# Editing a nanobody against an ArnR1-like winged helix-turn-helix domain

The target is an ArnR1-like winged helix-turn-helix domain-containing protein from a Thermoprotei archaeon.

Target sequence: MKKRSAYDIYADVLKVVKALGYASITKISYGAELPVDRAKKAVNVLLRAGLLEKRVKGGRVFYTVTGRGLEYLEIYFKLKEYLKNVEKSTSNQY

Starting nanobody, numbered sequentially along the chain: QVQLVESGGGLVQAGGSLRLSCAASGRTSSIDVMAWFRQAPGKEREFVAAVGRFGIAVYADSVKGRFTISRDNAKNTVFLQMNSLKPEDTAVYYCAANVNPGSVRRPDGYDYWGQGTQVTVSS

Predicted starting complex, target first:
């Protein structure tokens, strides 16, 4: 069983939204592998941090990535790159 | 303030390639996202591509796989490499930049705009 940090969850949400362009909470829940209530909590954090922006189209709510959300993903991928070999060794110990 | 100047537009045959450039000047250290939009006659300005400060790019579905956005922060310049051009790519292409957080894919997410460069793709 693989546990994600909050930072991993935020990155997964941002990746899903970036790939879709405009994503509903249902698409985020599915793509980031989160129960809907947890996806809503993550989205709320990202909205408050300015990493996502909320849009309403035809009465439906969608989310899209801001420029700060793009920066988050770049930094996140860089950090994961630095730890890539260590993470491989650790995962082999399970 | 930030000024944006596009270049590299022109006439090209369908299937051809073109590279647009946009140079930013002024208070460029505050620029976050740089982007390209386009506007065909009688149509609304539409999103083409954007790139963040650290190089992560976003594309409209209609240009994915054909266009590549890139950015040289040292020169405060964004580029749009356009391959496999189609007549429907014909438009005025606008460079945009923001300094405040905003939606990457919408024109209202951008604070500064260039005057545009014409791209014409003939059959």

All structures and binding outcomes here are computational predictions, and none has been measured.

## Trial 1: What does p.Gly52Trp do?

Gly52, in the nanobody's CDR2 loop, only grazes target Leu70.

Result: The edit is a predicted loss, so the starting design remains the baseline. The variant has no reliable pose, but the bulky indole may simply lack room here.

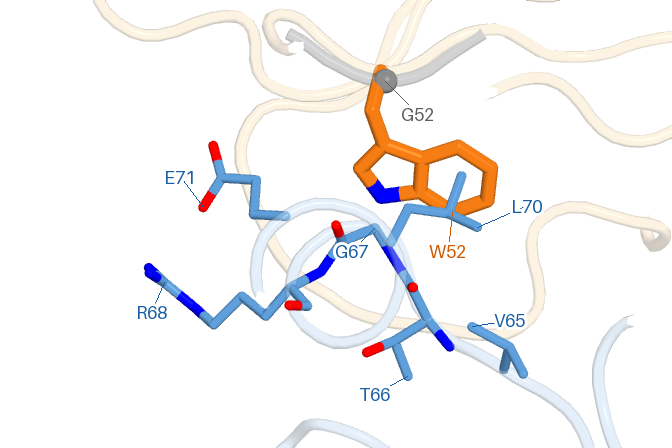
The p.Gly52Trp variant laid onto the earlier pose near target Gly67, Leu70 and Glu71, with old side chains gray, new ones orange and target residues blue. Only one of the repeated predictions is pictured each time, with dashes for its possible hydrogen bonds; only those that persist from model to model count as bonds in the text.

## Trial 2: How does p.Arg53Gln fare?

Arg53 of CDR2 makes marginal contact with target Glu71.

Result: Glutamine is predicted to destabilize the complex and is dropped. Its placement is uncertain, though losing a positive charge beside an acidic residue is a plausible cost.

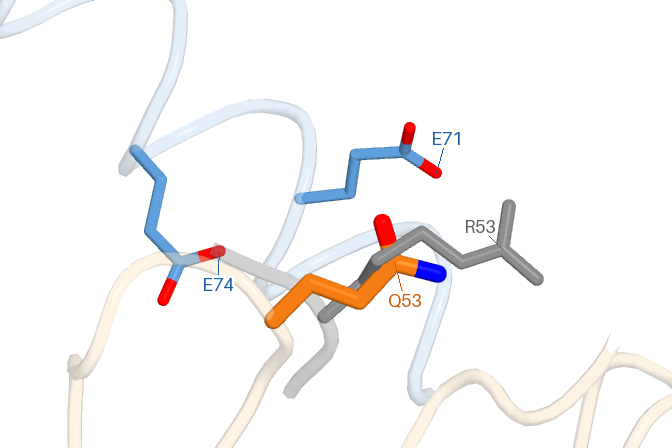
The p.Arg53Gln edit with target Glu71 and Glu74.

## Trial 3: What happens with p.Gly102Arg and p.Arg105Met?

In CDR3, Gly102 brushes target Glu53, Val65, Thr66 and Gly67, while Arg105 rests against the target's Gly21–Tyr22 loop.

Result: The pair brings a predicted loss and is discarded. No dependable pose emerges, and neither edit can be blamed individually.

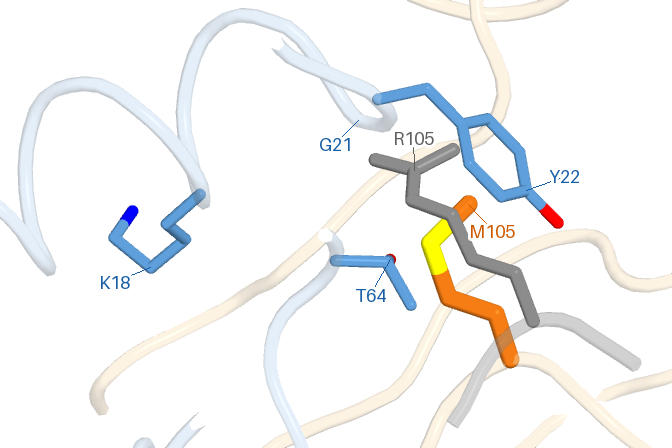
The p.Arg105Met edit with target Lys18, Gly21, Tyr22 and Thr64.

## Trial 4: What does p.Arg105Ile do?

This edit changes only CDR3's Arg105, which lies on target Gly21 and Tyr22.

Result: Isoleucine gives a predicted gain and enters the baseline. It keeps both contacts and adds target Thr64. Nearby, binder Ser103 gains a hydrogen bond to that threonine, and binder Arg106 gains one to target Tyr22. A compact, branched hydrophobe probably fits this surface better than a long, charged chain.

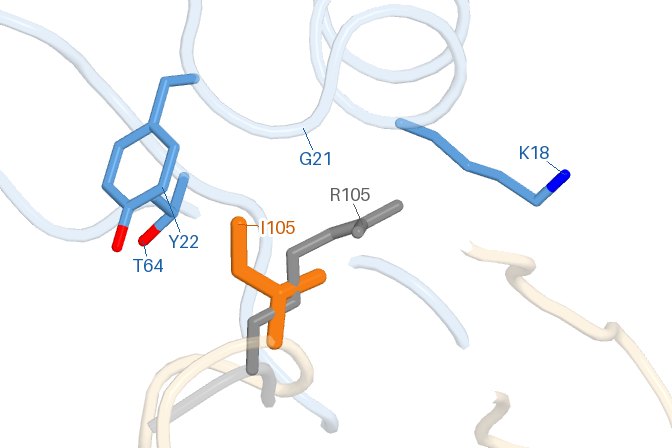
The p.Arg105Ile edit with target Lys18, Gly21, Tyr22 and Thr64.

## Trial 5: How do p.Gly102Ser and p.Ile105Gly fare together?

In the new baseline, binder Gly102 shares a backbone hydrogen bond with target Gly67. Binder Ile105 contacts target Gly21, Tyr22 and Thr64.

Result: This combination is predicted to destabilize the complex, and the baseline stands. The pose is unresolved. Removing isoleucine's packing could matter, but serine may also contribute.

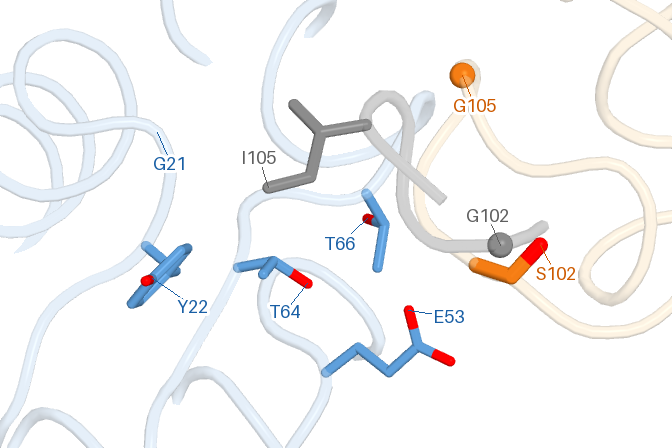
The p.Gly102Ser and p.Ile105Gly edits with target Gly21, Tyr22, Glu53, Thr64 and Thr66.

## Trial 6: What comes of p.Arg53Met?

CDR2's Arg53 now forms a salt bridge with target Glu71.

Result: A large predicted loss rules methionine out. There is no reliable pose, but both neutral replacements have now scored below arginine, suggesting that the charge matters.

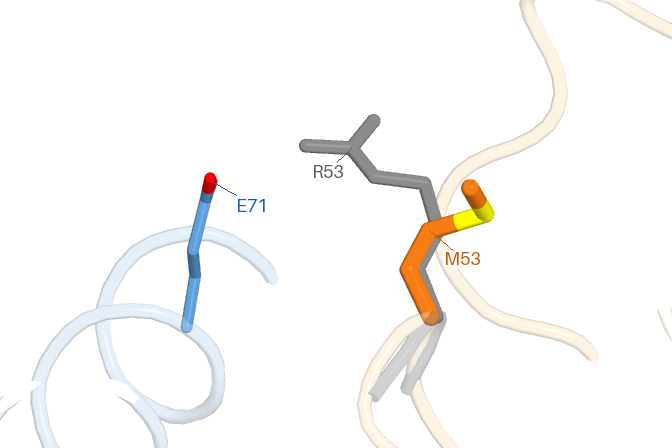
The p.Arg53Met variant laid onto the earlier pose beside target Glu71.

## Trial 7: What does p.Ile105Gly do alone?

CDR3's Ile105 sits against target Gly21, Tyr22 and Thr64, and this time binder Gly102 is unchanged.

Result: The edit is predicted to destabilize the complex greatly, so isoleucine stays. The variant cannot be placed with confidence. Glycine offers no side chain for packing and may also loosen the loop.

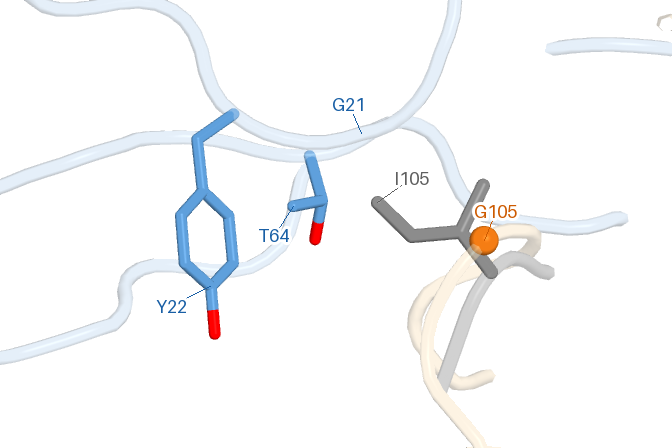
The p.Ile105Gly edit with target Gly21, Tyr22 and Thr64.

## Trial 8: What happens with p.Pro101Val and p.Val104Arg?

CDR3's Pro101 leans on target Arg68. Its neighbor Val104 bonds backbone to backbone with target Val65 and touches target Thr66 and Leu70.

Result: The predicted loss is large, and neither edit is kept. No trustworthy pose is available. Losing proline's rigidity or putting a charge on a partly hydrophobic patch could each be responsible.

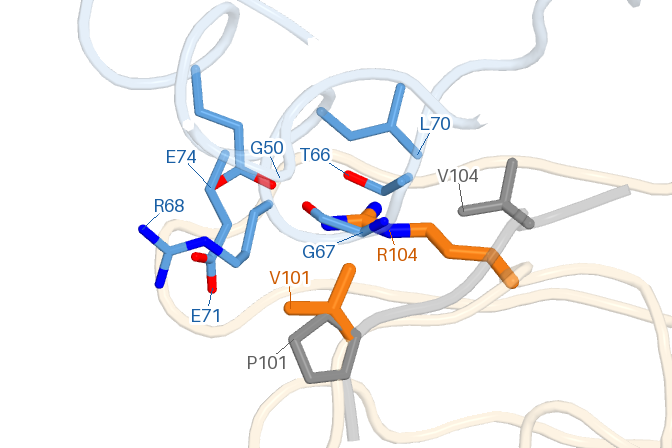
The p.Pro101Val and p.Val104Arg edits with target Thr66, Gly67, Arg68 and Leu70.

## Trial 9: How does p.Val33Tyr fare?

Val33, in CDR1, lies just within reach of target Gly67.

Result: Tyrosine produces a large predicted loss and is set aside. Its pose is uncertain, but the ring may crowd the target helix, where glycine allows a close approach.

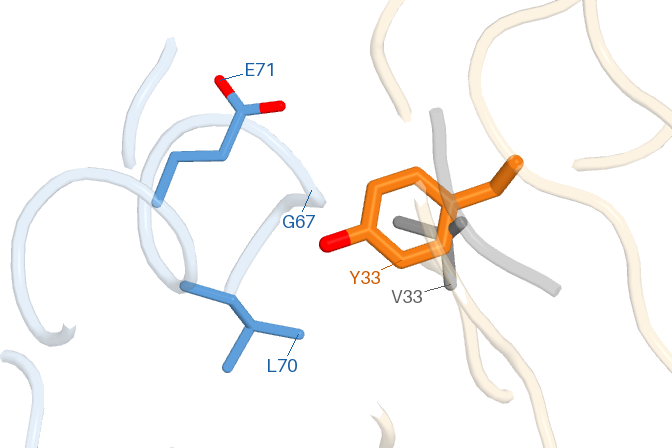
The p.Val33Tyr edit with target Gly67, Leu70 and Glu71.

## Trial 10: What does p.Arg106Tyr do?

CDR3's Arg106 hydrogen-bonds to target Tyr22 and lies against both that residue and the positively charged target Arg55.

Result: Tyrosine is predicted to stabilize the complex and joins the baseline. It gives up the Tyr22 contacts and packs against target Arg55 and Thr64, while binder Val104 adds packing with target Val65. The likely benefit is that a neutral ring can lie against arginine without charge repulsion.

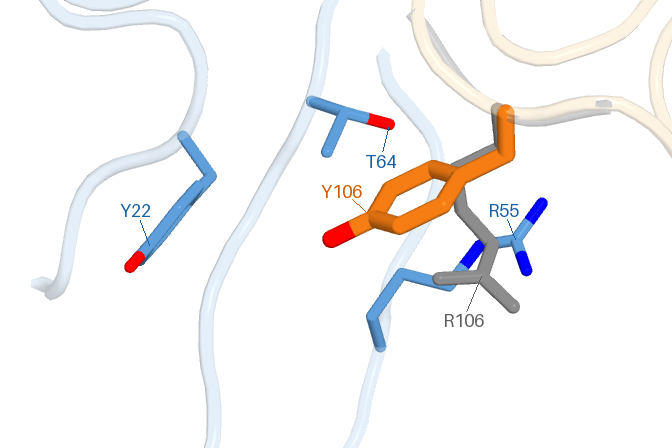
The p.Arg106Tyr edit with target Tyr22, Arg55 and Thr64.

## Trial 11: What comes of p.Val104Leu?

CDR3's Val104 contacts target Val65, Thr66 and Leu70, with a backbone hydrogen bond to Val65.

Result: The outcome is a large predicted loss, and valine stays. Leucine keeps the hydrogen bond but trades packing on target Val65 for Gly67, and binder Ile56 loses contact with target Lys18. The longer side chain may shift how the neighboring CDR2 sits.

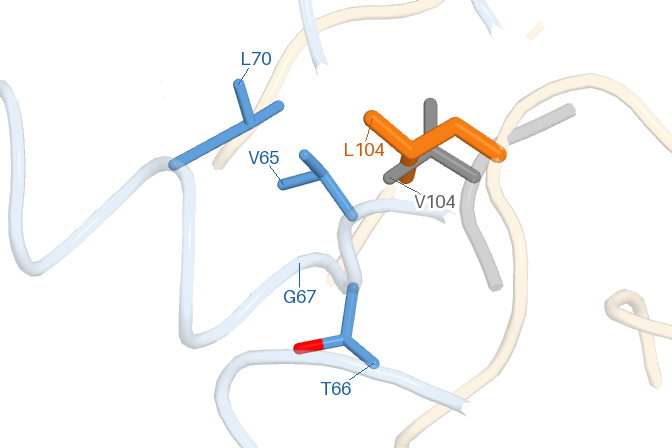
The p.Val104Leu edit with target Val65, Thr66, Gly67 and Leu70.

## Trial 12: How does p.Asn98Gln fare?

Asn98, early in CDR3, has no consistent contact with the target.

Result: A predicted gain carries glutamine into the baseline. It hydrogen-bonds to the backbone of target Gly67, probably because its extra methylene supplies the reach. Binder Tyr106 also picks up target Phe62. Some contacts disappear: binder Phe54 with target Glu71, binder Val104's packing on target Val65, and the hydrogen bond from framework Lys64 to target Ala19.

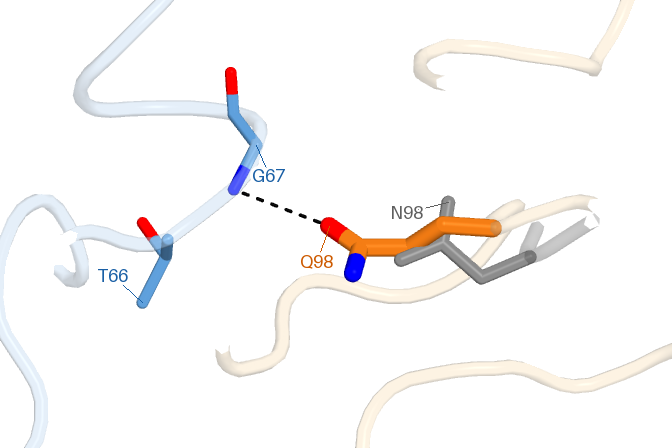
The p.Asn98Gln edit with target Thr66 and Gly67.

## Trial 13: What does p.Asp108Glu do?

CDR3's Asp108 forms a salt bridge with Arg55 on a target strand.

Result: Glutamate is predicted to destabilize the complex and is not kept. The salt bridge survives, so the contacts do not explain the difference.

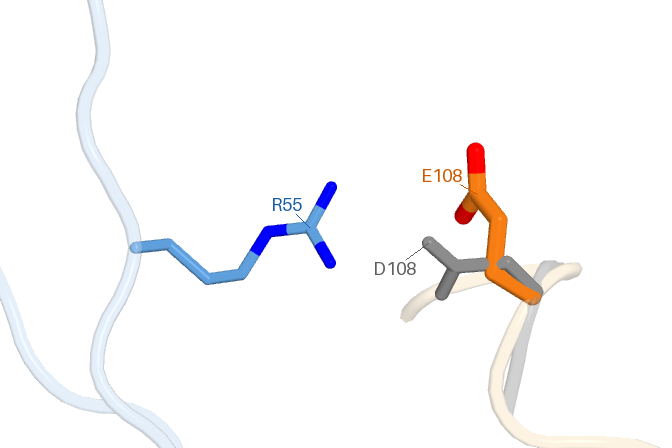
The p.Asp108Glu edit with target Arg55.

## Trial 14: How does p.Val104Leu fare alongside Gln98?

In this baseline, binder Val104 retains its backbone bond to target Val65 and touches target Thr66 and Leu70.

Result: Leucine is again a predicted loss and is dropped. It adds packing on target Val65 and Gly67, but binder Val58 loses target Leu70 and binder Tyr106 loses target Phe62. In both leucine trials, extra bulk here seems to cost contacts elsewhere.

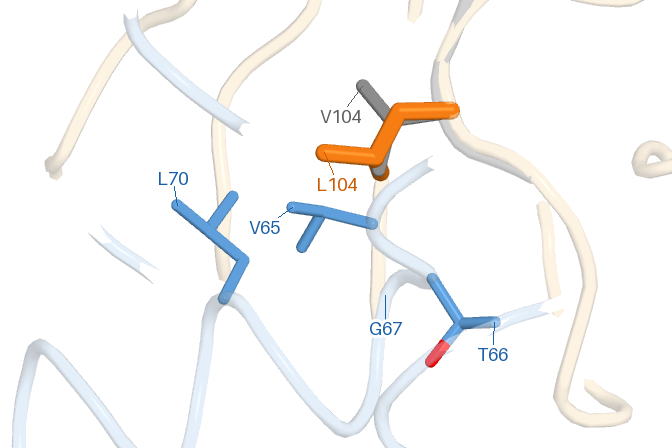
The p.Val104Leu edit with target Val65, Thr66, Gly67 and Leu70.

## Trial 15: What happens with p.Val58Phe?

CDR2's Val58 nestles against Lys18 and Leu70, which belong to two target helices.

Result: Valine stays, as phenylalanine brings a predicted loss. The ring contacts only target Lys18, and binder Val104 also loses target Leu70. It may be too large to let both loops close around that leucine.

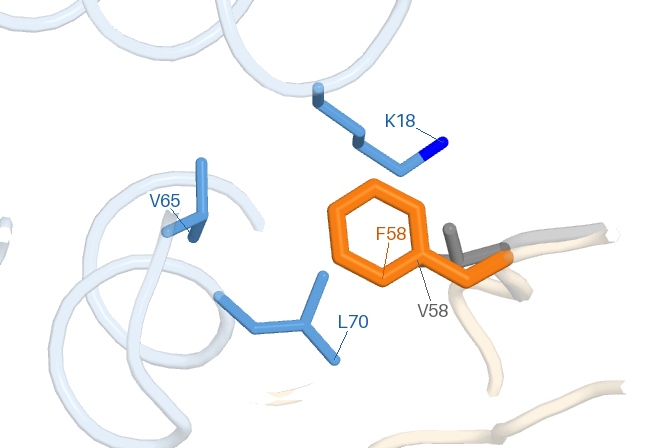
The p.Val58Phe edit with target Lys18, Val65 and Leu70.

## Trial 16: What do p.Ile56Leu and p.Ala57Pro do together?

CDR2's Ile56 touches target Lys18, Leu73, Glu74 and Phe77, and its backbone hydrogen-bonds to Glu74. The backbone of binder Ala57 bonds to target Lys18.

Result: The pair is predicted to stabilize the complex, and both enter the baseline. Leu56 keeps those contacts and adds target Leu70, while Pro57 preserves the bond to Lys18. Framework Lys64 regains its bond to the backbone of target Ala19, though binder Val104 loses target Leu70. Leucine may fit better and proline may stiffen the loop, but their contributions cannot be separated.

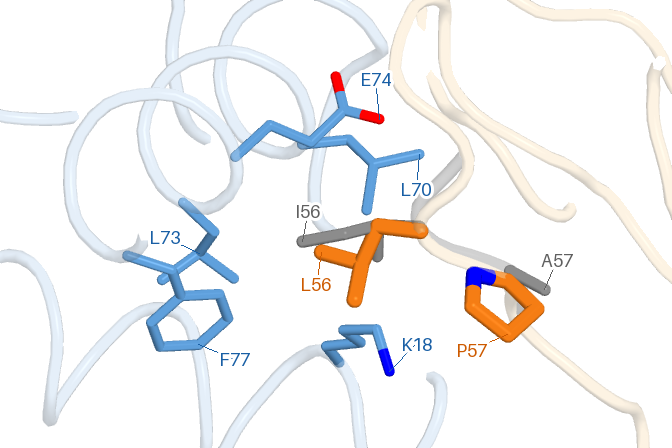
The p.Ile56Leu and p.Ala57Pro edits with target Lys18, Leu70, Leu73, Glu74 and Phe77.

## Trial 17: How does p.Gly55Leu fare?

The backbone of CDR2's Gly55 hydrogen-bonds to target Glu74.

Result: With a large predicted loss, leucine is discarded. No convincing pose emerges. The loop may need a backbone shape that glycine adopts more easily, or there may be no room for a side chain.

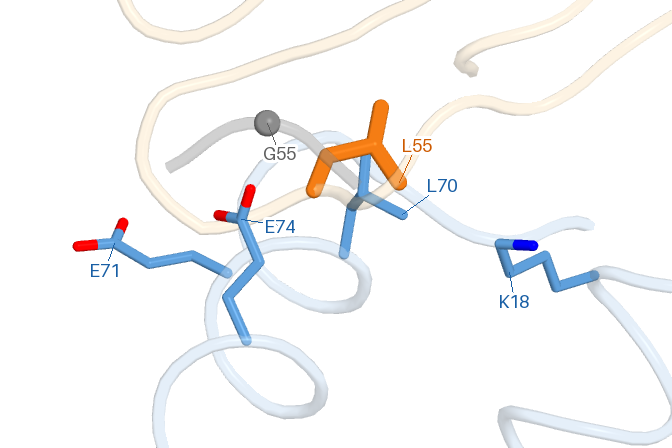
The p.Gly55Leu variant laid onto the earlier pose near target Lys18, Leu70, Glu71 and Glu74.

## Trial 18: What comes of p.Leu56His and p.Ser103Lys?

CDR2's Leu56 contacts target Lys18, Leu70, Leu73, Glu74 and Phe77. CDR3's Ser103 hydrogen-bonds to target Thr64 and, through its backbone, to target Glu53.

Result: The pair is predicted to destabilize the complex greatly, and the baseline holds. His56 gains a hydrogen bond to target Lys18 but loses Leu73. Lys103 still touches target Glu53 and Thr64, yet loses both hydrogen bonds and brings positive charge near target Arg55. Elsewhere, binder Gly55 loses its bond to target Glu74, while binder Val104 regains packing on target Val65. Either a polar ring on a hydrophobic patch or the lysine's lost bonds and repulsion could explain the outcome.

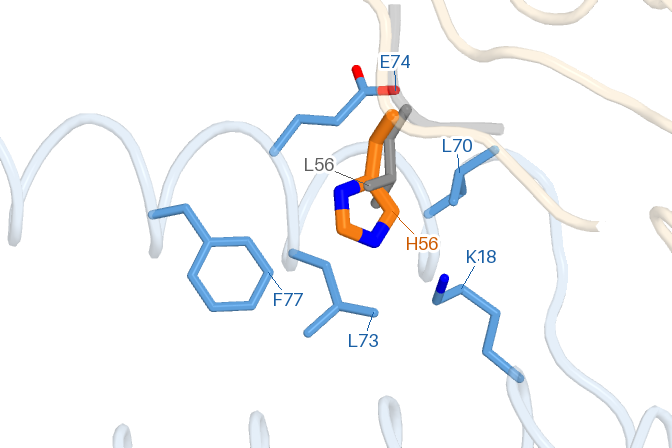
The p.Leu56His edit with target Lys18, Leu70, Leu73, Glu74 and Phe77.

## Trial 19: What does p.Gly102Phe do?

CDR3's Gly102 makes a backbone-to-backbone hydrogen bond with target Gly67.

Result: Phenylalanine is a predicted loss and is left out. The bond persists and the ring gains no packing, so the contacts offer no clear cause. Every variant replacing this glycine has lost ground, though only this one tests it alone.

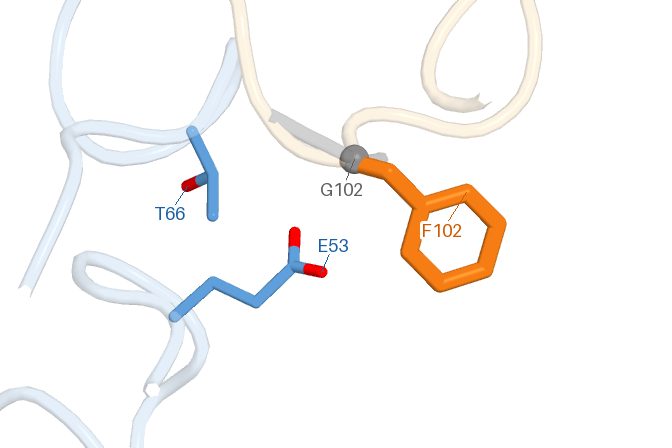
The p.Gly102Phe edit with target Glu53 and Thr66.

## The final design

The best design comes from trial 16 and carries p.Ile56Leu, p.Ala57Pro, p.Asn98Gln, p.Arg105Ile and p.Arg106Tyr. It shows a large predicted gain over the start, with a confidently modelled interface.

Final sequence: QVQLVESGGGLVQAGGSLRLSCAASGRTSSIDVMAWFRQAPGKEREFVAAVGRFGLPVYADSVKGRFTISRDNAKNTVFLQMNSLKPEDTAVYYCAAQVNPGSVIYPDGYDYWGQGTQVTVSS

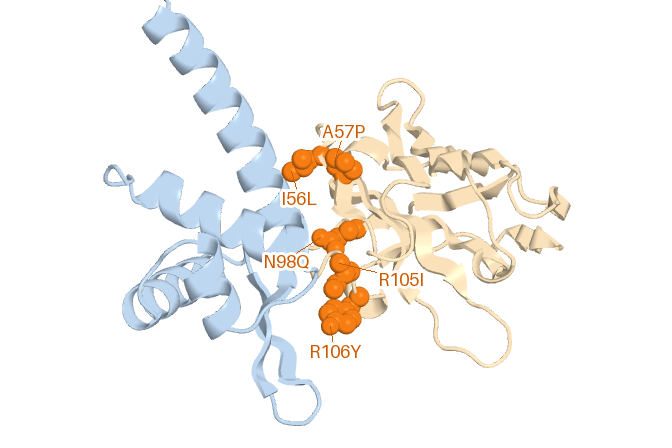
The final complex, with the target pale blue, the binder pale orange and side chains that differ from the start as orange spheres.

## What this target wants from a binder

On the target's helices, the predictions favor aliphatic packing from CDR2. Binder Leu56, adopted together with Pro57, covers the patch formed by target Lys18, Leu70, Leu73 and Phe77, with a compact Val58 alongside. Binder Gly55 offers its backbone to target Glu74, and position 53 does best with arginine near target Glu71.

Along target residues 64 to 67, they favor hydrogen bonds from CDR3: Gln98 and Gly102 to target Gly67, Ser103 to target Thr64, and Val104 to target Val65. A branched hydrophobe at binder position 105 suits the loop around target Gly21. Target Arg55 is best met by a neutral ring at binder position 106 and aspartate at 108.

The predictions disfavor added bulk at binder positions 33, 52, 55, 58, 102 and 104, neutralizing binder Arg53, stripping the side chain from position 105, and probably any positive charge beside target Arg55.